Client: My target is an Actinomycetes pyridoxamine 5'-phosphate oxidase N-terminal domain-containing protein: MPSQEDLTNPNYLLVTTRKRDGSTVPTPVWVVREGADLVIWTVRDSGKVKRIRNDPRVTVAPCDARGNPTGPASPATARLLDDAESDRGRKRIQRKYGAMGWLVVQGSRLRRGTTGTICVAITPDAPEEHS

The starting minibinder has 84 residues: SEEERNEKFKKEMLKLLEETGTDDAKKMLKFLEKMSAKEVDEFFDAFEVIMPEGFEPKSYKELEKEVDKSEKIIKKVSKKVKKL

The predicted pose of the binder on its target:
């Protein structure tokens, strides 16, 4: 049996958001773990953020860079982070992804300004499991 | 024009890298300055596919194609930066 990747420290996270008509939109994103939360960094005016504002229910799965799931999907709840929390999230992204993380964050700053991006905390919903 | 915007972005990115001055920034500067302004824009667009803004693929195959391009670019730059 091949190993399944869990949500402890995935390199990429497949976040699936919901449209108003009930359809879903999967998006692979960079992610950092912060305690029980998975924190992603994205464009403030993105469709993903608009969908989360409308409906914070998402599903998450670890994935490869192509968005192919590498482990099971789990229901979760997304919360848009404030400016101070988002600044912390951007710094953690830069630390996790090294020089490439720094480059991407700086390029985003030049293209969009600091307030053009936002972090989102994603908390897996209570699992049914136990041991 | 799109060409003028791309040239401006490349110039500002190279300037930021020069001002930063760390060893990693210097390597990235050498890598990016060899690319056309269009290639630089496409390189950063590849990262934004993974952190999407403005791109919503109509199919999984379209998403996979864009992510594959991004991954190749990211791997290439990452290897050069890590070699000091």
């Amino acid at each position: 049996m091949p190993s399944q990747e869990d949500l402890t420290n995935p390199n990429y996270l497949l976040v699936t958001t919901r449209k108003r008509d009930g359809s879903t939109v999967p998006t692979p994103v960079w992610v950092v773990r912060e305690g029980a939360d998975l924190v992603i960094w994205t464009v403030r005016d993105s469709g993903k953020v608009k969908r989360i504002r409308n409906d914070p229910r998402v599903t998450v799965a670890p994935c490869d860079a192509r968005g192919n799931p590498t482990g099971p999907a789990s229901p979760a709840t997304a919360r848009l982070l404030d400016d101070a929390e988002s600044d912390r999230g951007r710094k953690r992204i830069q630390r996790k992804y090294g020089a490439m993380g720094w480059l991407v964050v700086q390029g985003s700053r030049l293209r969009r300004g600091t307030t053009g991006t936002i972090c989102v905390a994603i908390t897996p919903d209570a699992p049914e499991e136990h041991s | 024009s799109e060409e003028e915007r791309n040239e401006k972005f490349k110039k500002e990115m190279l300037k930021l890298l020069e001002e930063t001055g760390t060893d990693d920034a210097k390597k990235m500067l050498k890598f990016l300055e060899k690319m056309s302004a269009k290639e630089v824009d496409e390189f950063f667009d590849a990262f934004e596919v993974i952190m999407p803004e403005g791109f919503e693929p109509k199919s999984y195959k379209e998403l996979e194609k864009e992510v594959d391009k991004s991954e190749k670019i990211i791997k290439k730059v990452s290897k050069k930066v890590k070699k000091l």

What is the site like?

Consultant: The target offers a largely hydrophobic helical face from Ala99 to Leu110, followed by Arg111 and Arg112. Nearby strands carry Trp30, Trp41 and Val43, and a loop carries Arg66 and Asn68. All structures and binding effects here are computed, not measured. Each variant is compared with the parent sequence, meaning the best binder so far.

Client: Would Val81 to Leu make the binder better?

Consultant: Probably not; it looks unchanged. With either residue at this helix 4 position, the binder cannot be placed reliably on the target. Val81 stays.

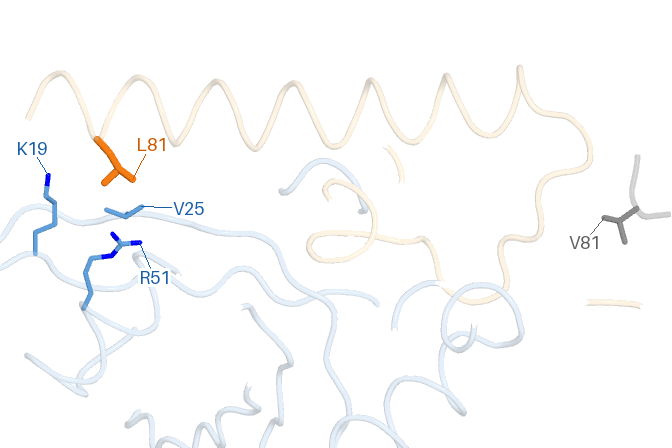
Val81 to Leu near target Lys19, Val25 and Arg51, with the old binder overlaid on the new pose (old side chain gray, new orange, target blue). Here and below, any dashes link polar atoms that lie close in one sampled model; the text counts only contacts that most of the models share.

Client: Is Glu53 to Tyr likely to hurt the interaction?

Consultant: No, it should help greatly. A well-defined pose appears, with this loop residue resting against target Trp41, Val43, Val104, Ser108 and Thr117, and its backbone hydrogen-bonding to Thr42 and Val43. The ring plausibly fills a pocket too nonpolar for glutamate. Tyr53 enters the parent sequence.

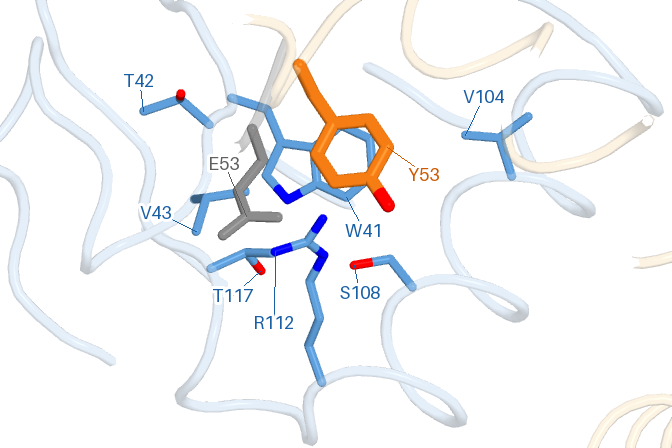
Glu53 to Tyr, overlaid on the new pose, among target Trp41, Val43 and Val104.

Client: Rate Glu48 to Arg as positive, negative or null for affinity.

Consultant: Strongly negative, by prediction. Glu48, in helix 3, forms salt bridges with target Arg111 and Arg112. Reversing its charge presumably turns attraction into repulsion, and the pose becomes uncertain. Glu48 stays.

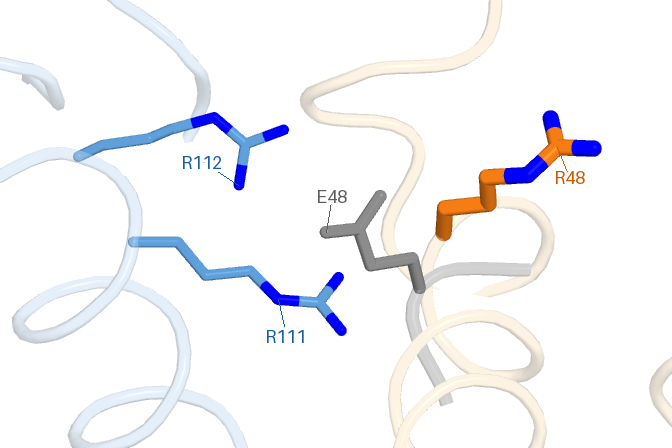
Glu48 to Arg beside target Arg111 and Arg112.

Client: Do Asp24 to Phe and Ser78 to Met together sacrifice binding strength?

Consultant: No, predicted strength improves. In helix 2, Asp24 meets only target Ala99, whereas Phe24 also covers the nonpolar Met100 and Leu103. Position 78, in helix 4, has no consistent contact before or after. The ring is a plausible cause, though neither mutation is tested alone. Both are kept.

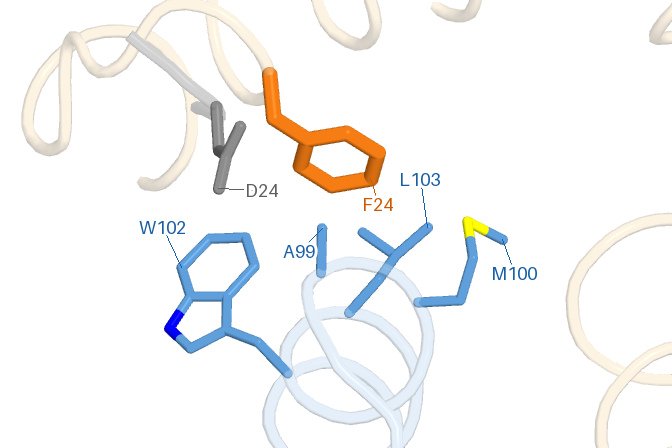
Asp24 to Phe beside target Ala99, Met100 and Leu103.

Client: Suppose Phe24 to Leu and Gly54 to Arg are introduced. What happens?

Consultant: Predicted binding weakens sharply. Leu24 reaches only target Ala99, giving up Met100 and Leu103, while Arg54 in the binder's loop brings positive charge close to target Arg112. Lost packing, repulsion or both could be responsible. Neither is kept.

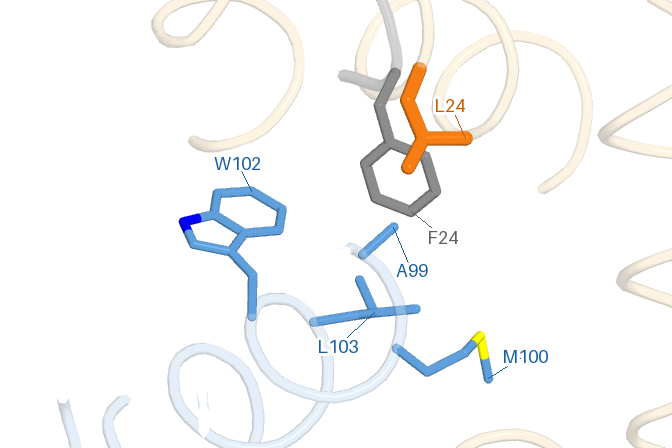
Phe24 to Leu beside target Ala99, Met100 and Leu103.

Client: Does Tyr60 to Lys make the binder stick better?

Consultant: Yes, modelled binding improves. Tyr60, in helix 4, only grazes target Pro26 and Arg66, while the flexible lysine hydrogen-bonds to Asn68, apparently a better fit for this polar loop. The backbone bond to target Trp30 also shifts from binder Pro52 to Met51. Lys60 joins the parent sequence.

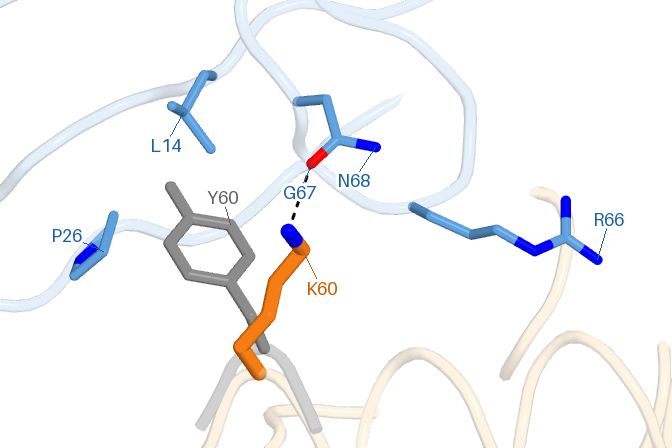
Tyr60 to Lys near target Pro26, Arg66 and Asn68.

Client: Would Asp41 to Gln make the binder better?

Consultant: Probably not; it looks unchanged. This helix 3 residue trades its salt bridge with target Arg111 for a hydrogen bond and retains its backbone bond there, so a neutral polar group seems sufficient. Asp41 stays.

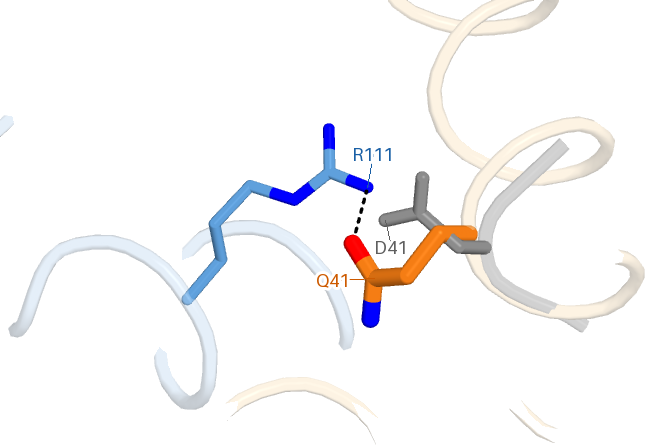
Asp41 to Gln beside target Arg111.

Client: Is Met51 to Lys likely to hurt the interaction?

Consultant: Yes, it is expected to. Met51, at the end of helix 3, nestles against target Trp30, Trp41 and Val104. Lysine touches only Trp30 and loses the backbone hydrogen bonding to it. Its charge probably suits this hydrophobic patch poorly, and Met51 stays.

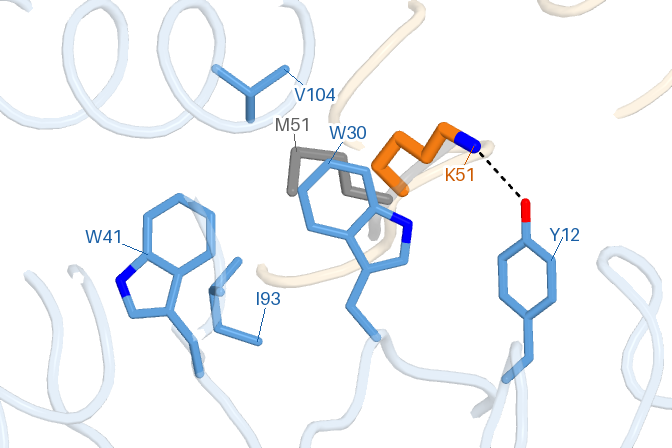
Met51 to Lys among target Trp30, Trp41 and Val104.

Client: How do you rate Tyr53 to Gly with Leu63 to Tyr for affinity?

Consultant: Negative, by prediction. Glycine vacates the pocket around target Trp41 and Val43, making just a backbone bond to Lys48. In helix 4, Tyr63 retains leucine's contact with target Pro28 but loses Arg66. Either loss could matter, and both mutations are dropped.

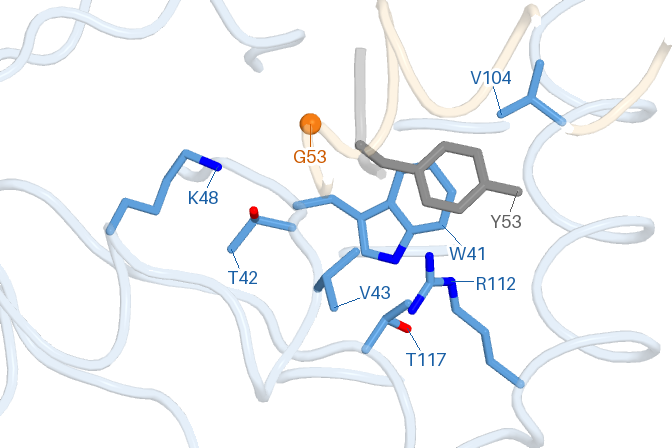
Tyr53 to Gly near target Trp41, Val43 and Lys48.

Client: Does Phe24 to Tyr with Phe47 to Trp sacrifice binding strength?

Consultant: No, computed strength is preserved. Tyr24 still covers target Ala99 and Met100, exchanging Leu103 for Trp102. Trp47, in helix 3, lies against target Met100 and Val104 as phenylalanine does. Both positions seem to tolerate another aromatic, but the parent sequence stands.

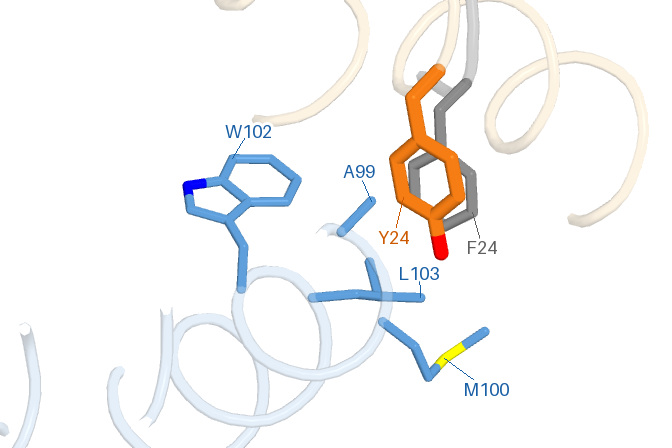
Phe24 to Tyr beside target Ala99, Met100, Trp102 and Leu103.

Client: Suppose Met51 to Lys is combined with Tyr53 to Leu. What happens?

Consultant: Binding is predicted to weaken. Lys51 loses target Trp41 and Val104, though it keeps a backbone bond to Trp30. Leu53 still meets target Trp41 and Val43 but falls short of Val104, Ser108 and Thr117. Lys51 alone is already unfavorable, so leucine's share is unclear. Neither is kept.

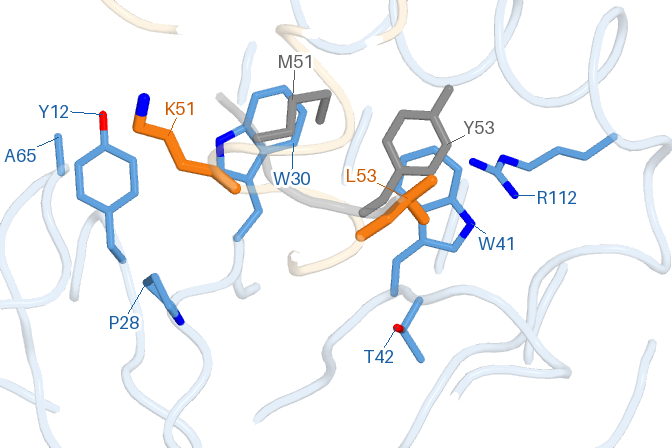
Tyr53 to Leu and Met51 to Lys near target Tyr12, Trp30 and Trp41.

Client: Do Leu17 to Val and Glu56 to Tyr make it stick better?

Consultant: No, predicted binding is far worse. Glu56, in the binder's loop, forms a salt bridge with target Arg51 and hydrogen-bonds to the backbone of Gly47 and Lys48; tyrosine finds no lasting contact. Position 17, in helix 1, touches target Trp102 either way, so losing the carboxylate is the likelier, though unproven, cause. Both are dropped.

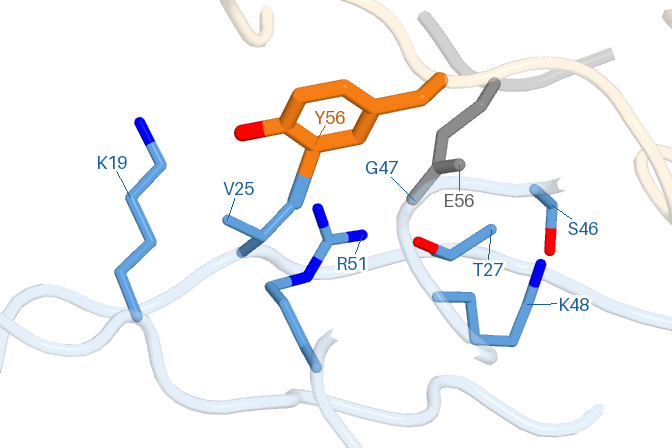
Glu56 to Tyr near target Gly47, Lys48 and Arg51.

Client: Would Phe44 to Tyr make the binder better?

Consultant: Probably not; it looks about the same. This helix 3 ring remains against target Gly107 and Arg111, swaps Leu103 for Val104, and adds hydrogen bonds to the backbone of Val104 and Ser108. Those may merely repay the cost of burying a hydroxyl. Phe44 stays.

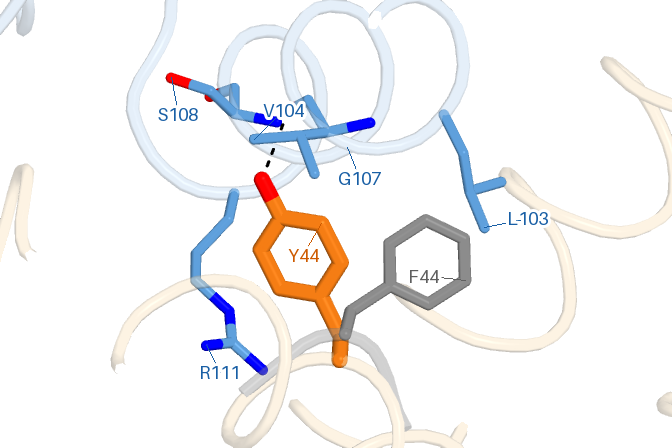
Phe44 to Tyr beside target Val104, Gly107, Ser108 and Arg111.

Client: Is Leu17 to Gly with Glu48 to Asn likely to hurt?

Consultant: Yes, the predicted harm is large. Gly17 hardly reaches target Trp102, and Asn48 only brushes target Arg111, losing the salt bridges to it and Arg112. Glycine may also destabilize helix 1, so the blame cannot be divided. Neither is kept.

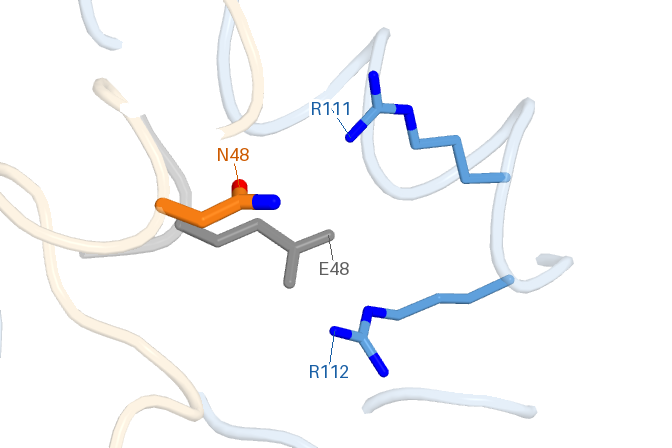
Glu48 to Asn beside target Arg111 and Arg112.

Client: Rate Asp45 to Asn with Gly54 to Ala for affinity.

Consultant: Null, by prediction. In helix 3, Asn45 replaces a salt bridge to target Arg111 with a hydrogen bond, which may compensate. Ala54, like glycine, just skims target Val43 and Arg112. The parent sequence is unchanged.

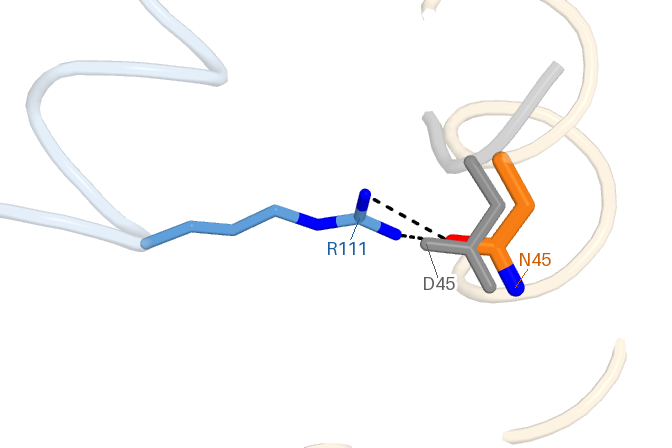
Asp45 to Asn beside target Arg111.

Client: Does Phe44 to Gln with Asp45 to Glu sacrifice strength?

Consultant: Yes, modelled strength falls. Gln44 retains target Gly107 and Arg111 but loses Leu103. Glu45, though still acidic, no longer forms the salt bridge with target Arg111. Both the missing ring and the longer acid could contribute, and the pair is dropped.

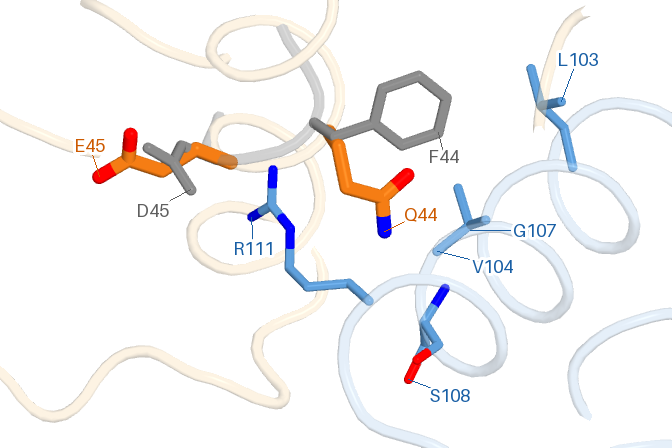
Phe44 to Gln and Asp45 to Glu near target Leu103, Gly107 and Arg111.

Client: Suppose Leu16 to Tyr accompanies Phe44 to Tyr. What happens?

Consultant: Binding is expected to weaken. In helix 1, Leu16 contacts target Trp102 and Gln106; tyrosine trades Trp102 for Leu110. Binder Phe24 also loses target Met100 and Leu103. Tyr44 makes the same contacts as it does alone, where it is neutral, which points to the bulkier Tyr16 or the combination. Neither is kept.

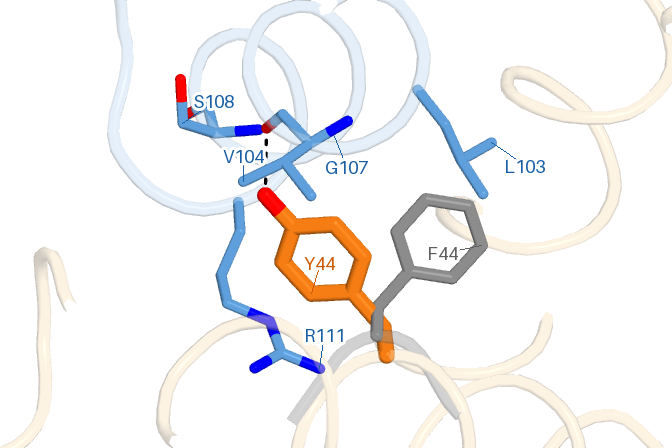
Phe44 to Tyr near target Leu103, Val104, Ser108 and Arg111.

Client: Do Phe31 to Val and Pro52 to Gly make it stick better?

Consultant: Yes, predicted binding improves. Position 31, in helix 2, has no stable target contact either way. In the loop, Gly52 gives up proline's packing against target Tyr12, Pro28 and Val29 for a backbone bond to Lys48, and binder Tyr53 gains packing against target Thr42. Flexibility may help the loop settle, but the contacts do not show which mutation matters. Both are kept.

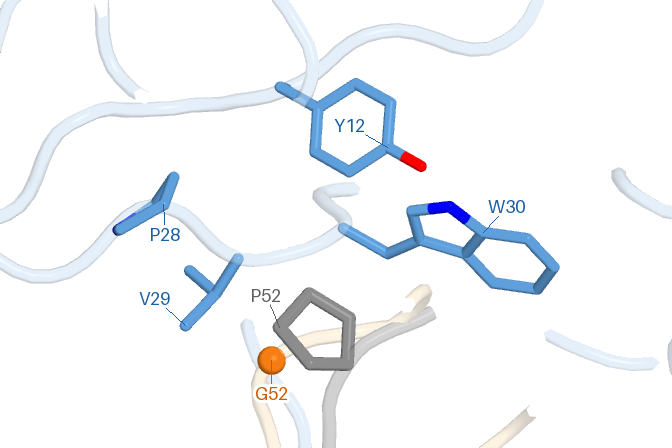
Pro52 to Gly near target Tyr12, Pro28, Val29 and Trp30.

Client: Which design is best overall?

Consultant: The one carrying Phe24, Val31, Gly52, Tyr53, Lys60 and Met78, the last of which now touches target Met100. It has a confidently modelled interface and ranks far above the start: SEEERNEKFKKEMLKLLEETGTDFAKKMLKVLEKMSAKEVDEFFDAFEVIMGYGFEPKSKKELEKEVDKSEKIIKKVMKKVKKL

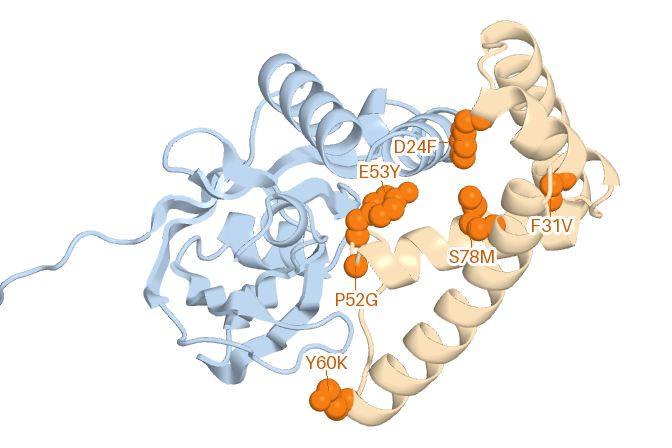
The final complex, with the target pale blue, the binder pale orange and side chains that differ from the start as orange spheres.

Client: What does this target want from a binder?

Consultant: The predictions favor a hydrophobic center: tyrosine at binder position 53 against target Trp41 and Val43, and methionine at 51 against target Trp30, each secured by backbone hydrogen bonding. Along the target's helical face, they favor aromatics at binder positions 24, 44 and 47, with leucines at 16 and 17.

Around that center, they favor binder Glu48 facing target Arg111 and Arg112, binder Glu56 facing target Arg51, and binder Lys60 reaching target Asn68. Binder positions 41 and 45 appear to accept neutral amides, and Gly52 is favored alongside Val31.

They disfavor positive charge at binder positions 48 and 51. From paired mutations, and so less certainly, they also disfavor arginine at 54, removing the rings at 24, 44 or 53, and losing the acids at 48 or 56.